The target, a Bacteroidota co-chaperone DjlA N-terminal domain-containing protein: MTDKERLYEHMGELIYAIAMADGKIQKEEQDAIDEILKNHKWASNIKWSFDYEKEHHHTVREVYHKVMSYCIAHGPSEEYVEFVDVMIRVADASNGIDEDEYALINEFSYKLSEHFQGDLDKLH

The starting binder, an antibody Fv: VH: QVQLVQSGAEVKKPGASVKVSCKASGYTLKLGVLNWMRQAPGQGLEWMGWILLNSGTTTYADKFQGRVTFTLDTSISTAYMELSRLRSDDTAVYYCARGTSVLIIGDPLPIWGQGTLVTVSS VL: DVVMTQSPLSLPVTLGQPASISCRSSQSLYLTDDIYLLHWYLQKPGQSPQLLIYEASNRFSGVPDRFSGSGSGTDFTLKISRVEAEDVGVYYCMQAPHLRHTFGQGTKLEIK

Backbone model:
């Protein structure tokens, strides 16, 4: 398994965590997930891991911790911006948005940025 | 060195649309989160939404949903905010602003444009 | 949306005296690891807002040490130990851990 294949399996796990934040996957979220997968180079990896987490009923927090630990251990990657974008697109798909979903996304983005992006004091 | 330069003041009639530009200098608009705010005369700051610079994904404040559109032209390092069906109470100074993080949604905003006055009068 | 309530809304201060501005949110601004995404801005007359304090208590680069921030949960405070003429303007708190960000109403600081 390549580093890219494993990385995109973690995207599938994040999509699961966001979509299941309120305990079920809304139709609008499923439609957004389907659009993300359409013509995606790594769609099979994303879908495999999403289906795996769905069948094993891991908690949202367990999945989030697993993905965060992987990302921290493997350093910065340009794909982390895509992860945040995908999480937002799935969360925004259901009208009447769940604040728990956005809290998870914000925490994820903050911790990854802390790891690989510079201090605000470097702004000139 | 890093600056956001906005388009000039505009006067519009009710029912029209306005498109305010926000051009980056000193870097390109490829990564990070750009926020849009406005401030009516004598009033406080109001957040309008943000746009992810890598993909163009947007989130709008509920008040503006259906009337506002944020777009990007990365080839010229410029972002746009378009507000349609203008009313007199849309008269305000409009600002773009961003942080230094490529990833943080809730980043503090040290970089602000100079503001664009939009006046809506009959 | 998260409501941000500042007090006072008008703050006349004698030069050289301390000033204190309160910001209260309708929901916790906790993000993670004792981090609160509450930022303070100053808008001087005729200018764009400028960042003063980020993440509740960190001074932004170039901000004088007479400015300090504190607080947690839903209650936050900006303090100026000795007000100077250049501190005149409107102070805003802004919450950012929620996807739809919101500002406080602003506190206008004036020299009396």
């Amino acid at each position: 398994m390549t580093d890219k294949e494993r990385l995109y399996e973690h995207m599938g796990e994040l999509i699961y965590a966001i979509a299941m934040a309120d305990g079920k996957i809304q139709k609008e979220e499923q439609d957004a997930i389907d659009e993300i997968l359409k013509n995606h180079k790594w769609a099979s990896n994303i879908k495999w891991s999403f289906d795996y987490e769905k069948e094993h009923h891991h908690t949202v927090r367990e999945v989030y911790h697993k993905v965060m630990s992987y990302c921290i251990a493997h350093g910065p990657s340009e794909e982390y911006v895509e992860f945040v974008d995908v999480m937002i697109r799935v969360a925004d798909a259901s009208n009447g948005i769940d604040e728990d979903e956005y809290a998870l996304i914000n925490e994820f983005s903050y911790k990854l940025s802390e790891h690989f992006q510079g201090d605000l004091d470097k702004l000139h | 060195q890093v600056q956001l330069v906005q388009s000039g003041a505009e006067v519009k009639k009710p029912g029209a649309s306005v498109k305010v530009s926000c051009k980056a200098s000193g870097y390109t608009l490829k990564l990070g989160v750009l926020n849009w705010m406005r401030q009516a005369p004598g009033q406080g700051l109001e957040w309008m939404g943000w746009i992810l610079l890598n993909s163009g994904t947007t989130t709008y404040a509920d008040k503006f949903q259906g009337r506002v559109t944020f777009t990007l032209d990365t080839s010229i390092s410029t972002a746009y905010m378009e507000l349609s069906r203008l009313r007199s109470d849309d008269t305000a100074v409009y600002y773009c602003a961003r942080g230094t993080s490529v990833l943080i949604i809730g980043d503090p905003l040290p970089i602000w444009g100079q503001g664009t006055l939009v006046t809506v009068s009959s | 949306d998260v409501v941000m309530t500042q007090s006072p809304l008008s703050l006349p201060v004698t030069l050289g005296q301390p000033a204190s501005i309160s910001c209260r949110s309708s929901q916790s601004l906790y993000l993670t690891d004792d981090i609160y995404l509450l930022h303070w801005y100053l808008q001087k007359p005729g200018q764009s807002p400028q960042l003063l304090i980020y993440e509740a208590s960190n001074r932004f680069s170039g901000v004088p040490d007479r400015f300090s921030g504190s607080g947690s949960g839903t209650d936050f405070t900006l303090k100026i130990s000795r007000v100077e003429a250049e501190d005149v303007g409107v102070y805003y708190c802004m919450q950012a851990p929620h996807l739809r960000h919101t500002f406080g109403q602003g506190t206008k600081l004036e020299i009396k």

The site is mostly helical, mixing hydrophobic residues (V81, I88, Y102, Y110) with polar and acidic ones (D85, E99, N106, S109, S113). Binder residues carry the prefix VH or VL, and unprefixed residues belong to the target. Numbering runs sequentially along each chain, without an antibody scheme. All structures and outcomes here are computed predictions, not measurements.

How does VH W50→M + VH G106→L compare with the start, where the tryptophan rests on I88 and the glycine grazes N106?

Prediction: The pair is neutral, so the start remains the current lead. The methionine finds no stable contact, the leucine meets Y102 and N106, and VL T32 loses its hydrogen bond to E107. Gains and losses may cancel.

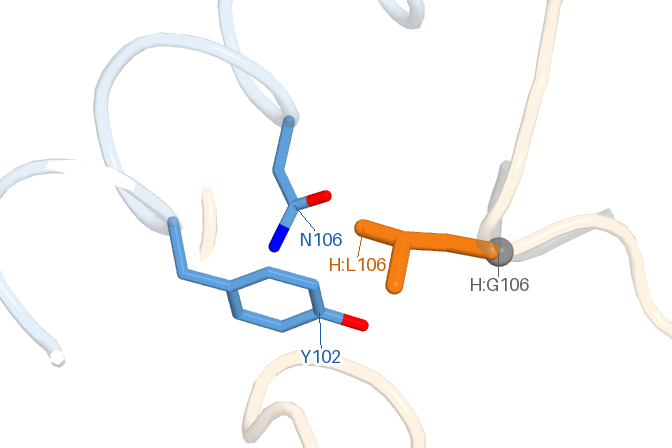
VH G106→L beside Y102 and N106, with the old side chain gray, the new one orange and target residues blue. Throughout, dashed lines are the polar contacts of just the one model drawn; the text follows the consensus of the predictions, so the two can differ.

VH L103 lies against Y80, V81, L112 and S113, while VL S61 has no lasting contact. What does VH L103→K + VL S61→N do?

Prediction: The effect is neutral. Lysine leaves the hydrophobic patch for Y110 and S113, hydrogen bonding to S113 through its backbone, which perhaps offsets the lost packing.

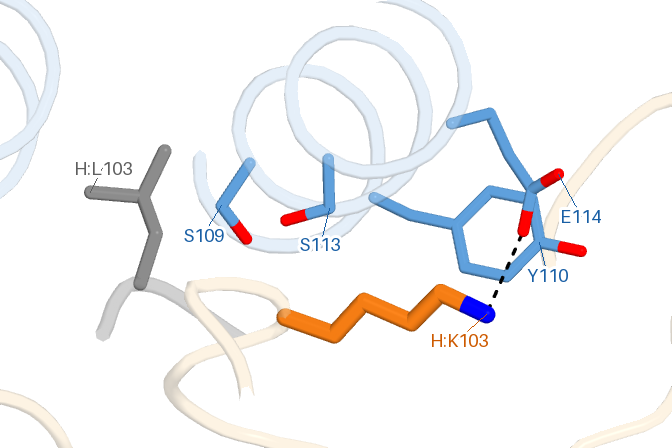
VH L103→K near Y110 and S113, with the old binder laid onto the new pose.

What about VH L103→I + VL A96→T, replacing that same leucine and an alanine that just reaches N106?

Prediction: This variant is beneficial and becomes the current lead. The isoleucine touches V81 and S109, and backbone hydrogen bonds join it to S109 and the threonine to Y102. VH N54 also gains a bond to D85. These polar links may explain the gain, though neither mutation is tested alone.

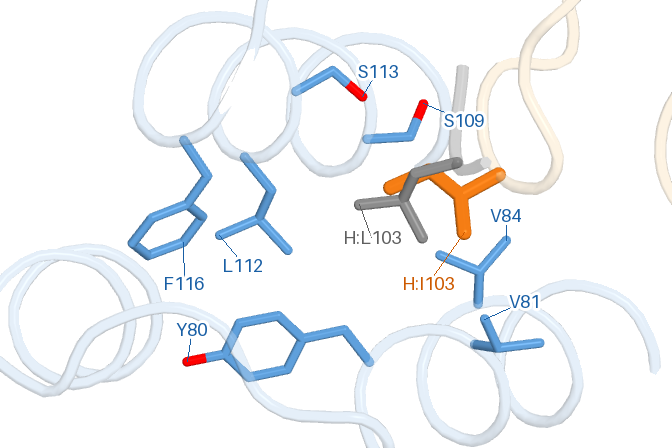
VH L103→I among Y80, V81, S109 and L112.

VH I103 now contacts V81 and S109, and VL P97 skims E99, Y102 and N106. How does VH I103→L + VL P97→A fare?

Prediction: It comes out neutral. Leucine spreads across the patch around Y80, V84 and L112 but lacks the backbone bond to S109, and the alanine only brushes Y102. Broader packing seems to trade evenly with that bond.

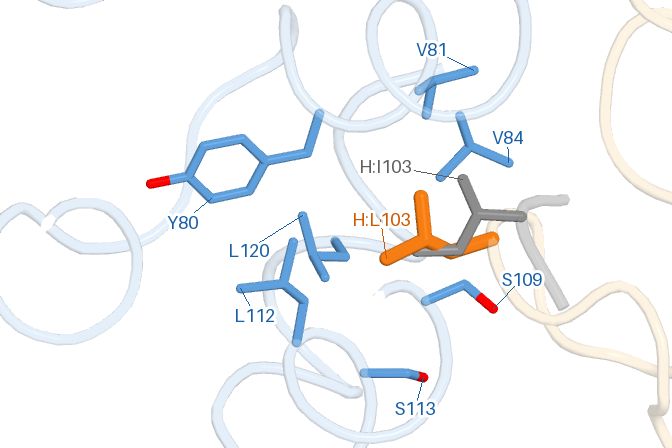
VH I103→L among Y80, V84, S109 and L112.

What follows from VH W50→F + VL F60→N, given that the tryptophan now leans on Y102 and VL F60 has no steady partner?

Prediction: A neutral result is expected. The new phenylalanine keeps the Y102 contact and the asparagine stays unengaged, suggesting that a smaller ring suffices at VH 50.

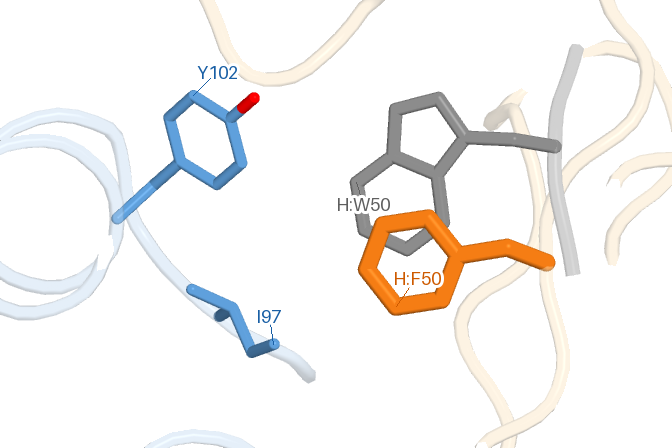
VH W50→F beside I97 and Y102.

VL L37 sits against Y110, and VH I103 against V81 and S109. What happens with VH I103→K + VL L37→Y?

Prediction: The combination is strongly deleterious. No reliable pose emerges, so contacts cannot explain it. Lysine at VH 103 is tolerated in an earlier variant, which casts suspicion on the bulky tyrosine, although the background also differs.

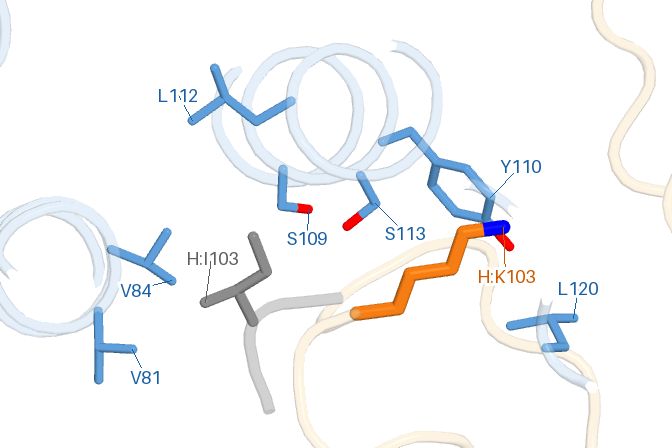
VH I103→K near V81, S109 and L112, with the variant laid onto the earlier design's pose.

VH T100 lightly touches L120 and L123, as VL H98 does E99 and Y102. Where does VH T100→A + VL H98→M land?

Prediction: It is deleterious. The alanine grazes D121, the methionine lies against E99, and VH W50 parts from Y102. Methionine may suit an acidic neighbour less well than histidine does, but either mutation could be responsible.

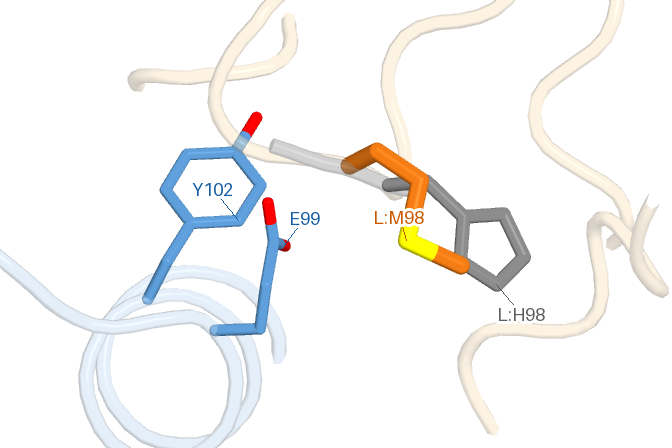
VL H98→M beside E99 and Y102.

How does the binder respond to VH I103→V + VL H98→L, changing the isoleucine on V81 and S109 and the histidine bordering E99 and Y102?

Prediction: The response is strongly deleterious, and the pose shifts. Valine keeps S109 but loses V81, while the leucine makes only glancing contact. Valine may be too short for the hydrophobic patch, and removing the histidine may again contribute.

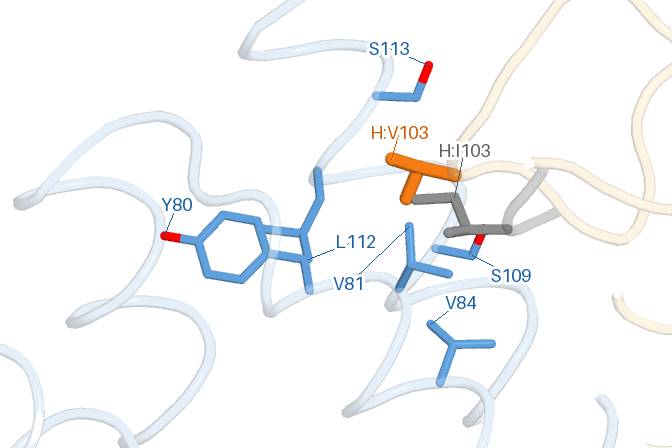
VH I103→V among V81, V84 and S109.

VL D33 forms a salt bridge with K111 close to the like-charged E114, and VH P110 makes no persistent contact. What comes of VH P110→L + VL D33→E?

Prediction: Together they are neutral. The leucine stays unengaged, and the glutamate loses the bridge while remaining near E114. The bridge may be worth little with repulsion so close by.

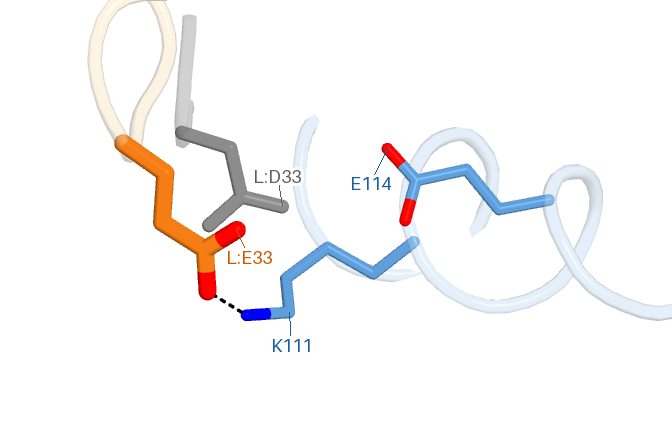
VL D33→E beside K111 and E114.

What is the effect of VH S55→Y + VH T100→R, where the serine has no stable partner and the threonine skims L120 and L123?

Prediction: The effect is beneficial, making this the current lead. The tyrosine lies across D85 and R89, the arginine forms a backbone-to-backbone hydrogen bond with L120, and the VH I105 backbone bonds to S109. Added contact at either mutated position could account for it.

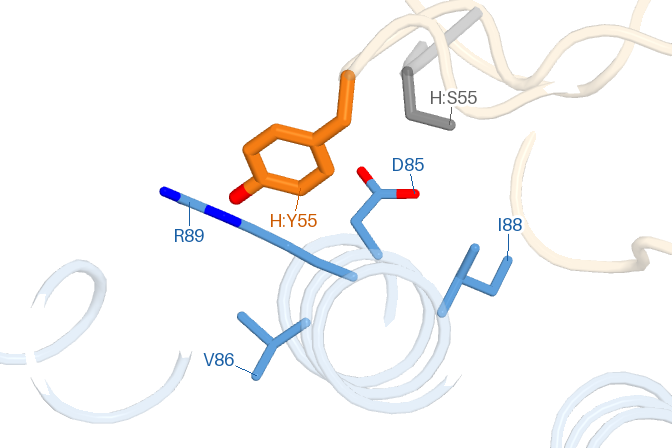
VH S55→Y beside D85, I88 and R89.

In this lead, VH I103 nestles among Y80, V84, L112 and F116, and VH P108 brushes Y110. How does VH I103→L + VH P108→A compare?

Prediction: The variant is neutral. Leucine fills much the same patch, also reaching V81 and L120, and the alanine holds no contact. Leucine and isoleucine again look roughly interchangeable.

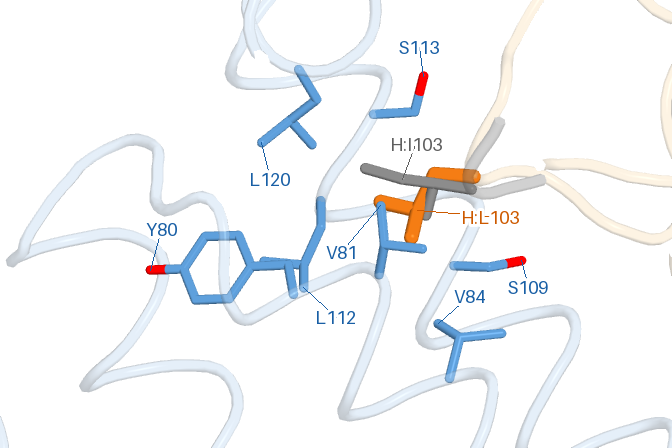
VH I103→L among Y80, V81, L112 and L120.

VH N54 hydrogen bonds to D85, and the VH G106 backbone to N106. What does VH N54→Y + VH G106→L bring?

Prediction: A strongly deleterious outcome accompanies a shifted pose. The tyrosine bonds to E82 instead, and the leucine touches N106 without the backbone bond. Since the same leucine appears in an earlier neutral variant, losing the asparagine may matter more, though the glycine now has a bond to lose too.

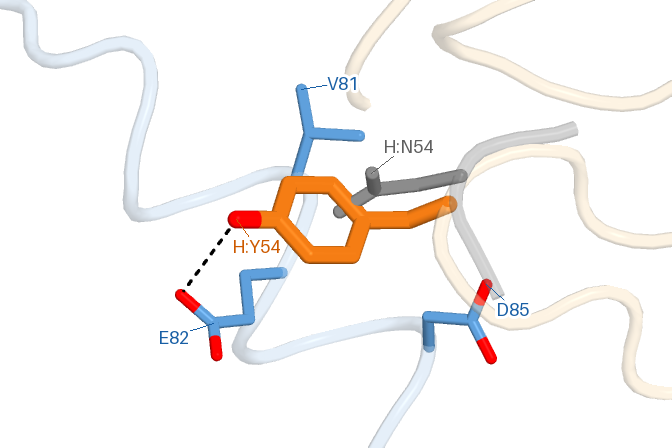
VH N54→Y near E82 and D85, with the old binder laid onto the new pose.

With VH T57 resting on I88 and D92, and VL P97 grazing E99, Y102 and N106, how does VH T57→W + VL P97→Y do?

Prediction: These mutations are deleterious as a pair. Tryptophan adds I97 and a hydrogen bond to D92, while tyrosine scarcely engages. Backbone bonds from VH I105 to S109 and VL T96 to N106 disappear, so the extra bulk may displace neighbouring loops.

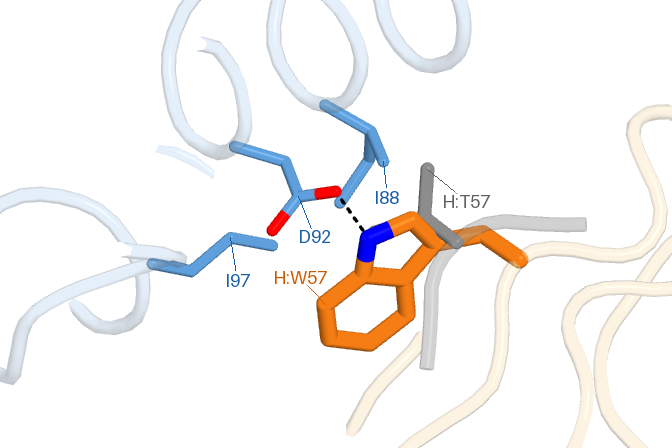
VH T57→W beside I88, D92 and I97.

What about VH D107→W + VL P97→L, altering an aspartate at the fringe of Y110 and that same lightly engaged proline?

Prediction: This one is strongly deleterious. The tryptophan settles on Y110 and the leucine stays peripheral, but VH I105 loses its N106 contact and its bond to S109. A disturbed VH CDR3 loop is a plausible cause.

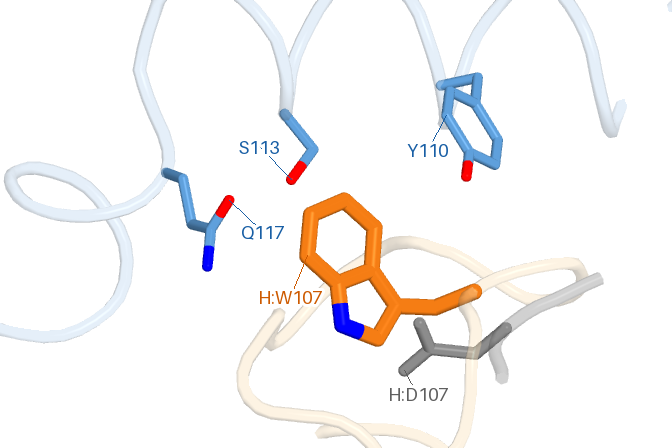
VH D107→W near Y110, S113 and Q117.

VL L99 contacts I97, D98 and Y102 and bonds to E99 through its backbone, while VH T57 meets I88 and D92. What results from VH T57→M + VL L99→R?

Prediction: The result is deleterious. Both positions keep their partners, with methionine adding R89 and arginine bonding to the I97 backbone. Those contacts do not explain the setback, but the bond from VH I105 to S109 is again missing.

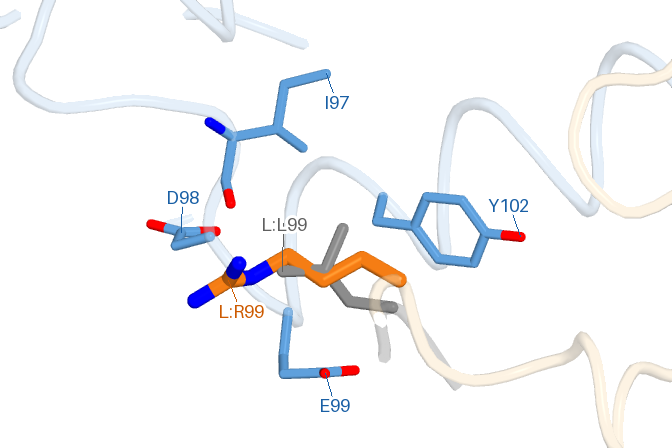
VL L99→R among I97, D98, E99 and Y102.

VH Y55 covers D85 and R89, and VH I104 lies on Y110 and S113. How does VH Y55→S + VH I104→R fare?

Prediction: It is beneficial and takes over as the current lead. The restored serine hydrogen bonds to D85 and still touches R89. Arginine keeps the isoleucine's contacts and adds a bond to S113, probably because its long stem can pack while its tip donates hydrogen bonds. The credit cannot be divided between them.

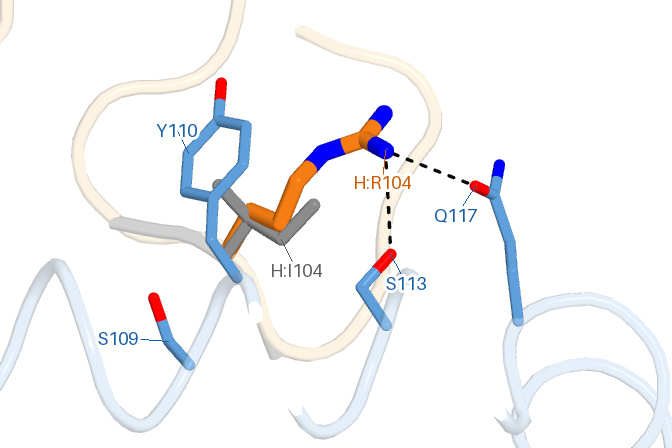
VH I104→R beside Y110, S113 and Q117.

What happens with VH S55→K + VH G106→A, when the serine engages D85 and R89 and the glycine backbone bonds to N106 and Y110?

Prediction: The change is deleterious. Lysine touches D85 without a hydrogen bond, despite their opposite charges, and alanine merely brushes Y102 and N106. Hydrogen bonds lost at both positions are the likely cost.

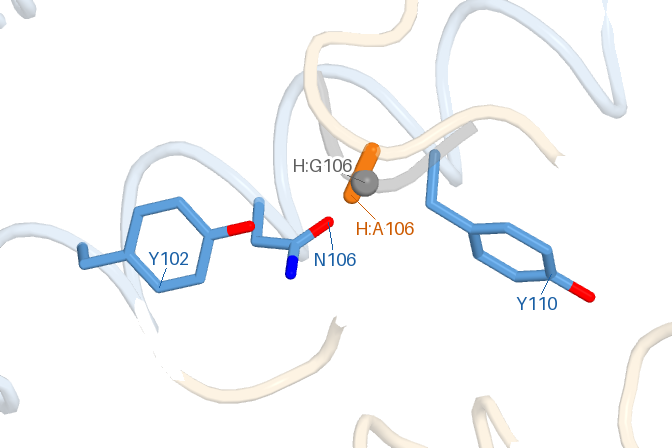
VH G106→A near Y102, N106 and Y110.

The best design overall, predicted to be far better than the start, carries VH T100→R + VH L103→I + VH I104→R + VL A96→T: VH: QVQLVQSGAEVKKPGASVKVSCKASGYTLKLGVLNWMRQAPGQGLEWMGWILLNSGTTTYADKFQGRVTFTLDTSISTAYMELSRLRSDDTAVYYCARGRSVIRIGDPLPIWGQGTLVTVSS VL: DVVMTQSPLSLPVTLGQPASISCRSSQSLYLTDDIYLLHWYLQKPGQSPQLLIYEASNRFSGVPDRFSGSGSGTDFTLKISRVEAEDVGVYYCMQTPHLRHTFGQGTKLEIK

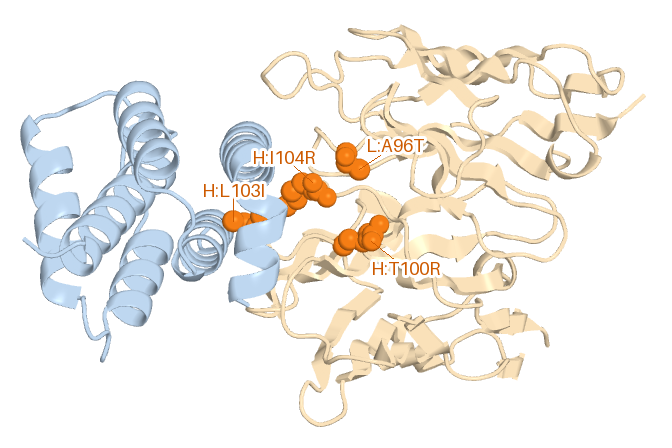
The whole final complex, with the target pale blue, the binder pale orange and side chains that differ from the start as orange spheres.

For this target, the predictions favor a VH CDR3 that combines hydrophobic packing with backbone hydrogen bonds. That means isoleucine or leucine at VH 103 for the patch around Y80, V84 and L112, arginine at VH 104 against Y110 and S113, VH I105 on I88 and Y102 with its backbone bonded to S109, and glycine at VH 106 beside N106 and Y110. Around this core, they favor small polar side chains at VH 54 and VH 55 for D85, threonine at VL 96, histidine at VL 98 for E99, and leucines at VL 37 and VL 99 against the target's tyrosines.

They disfavor valine at VH 103, nonpolar replacements for VL H98, and large rings at VH 54, VH 57, VH 107 or VL 37, though each warning rests on paired mutations. Extra local contact tends not to pay when backbone bonds elsewhere are lost.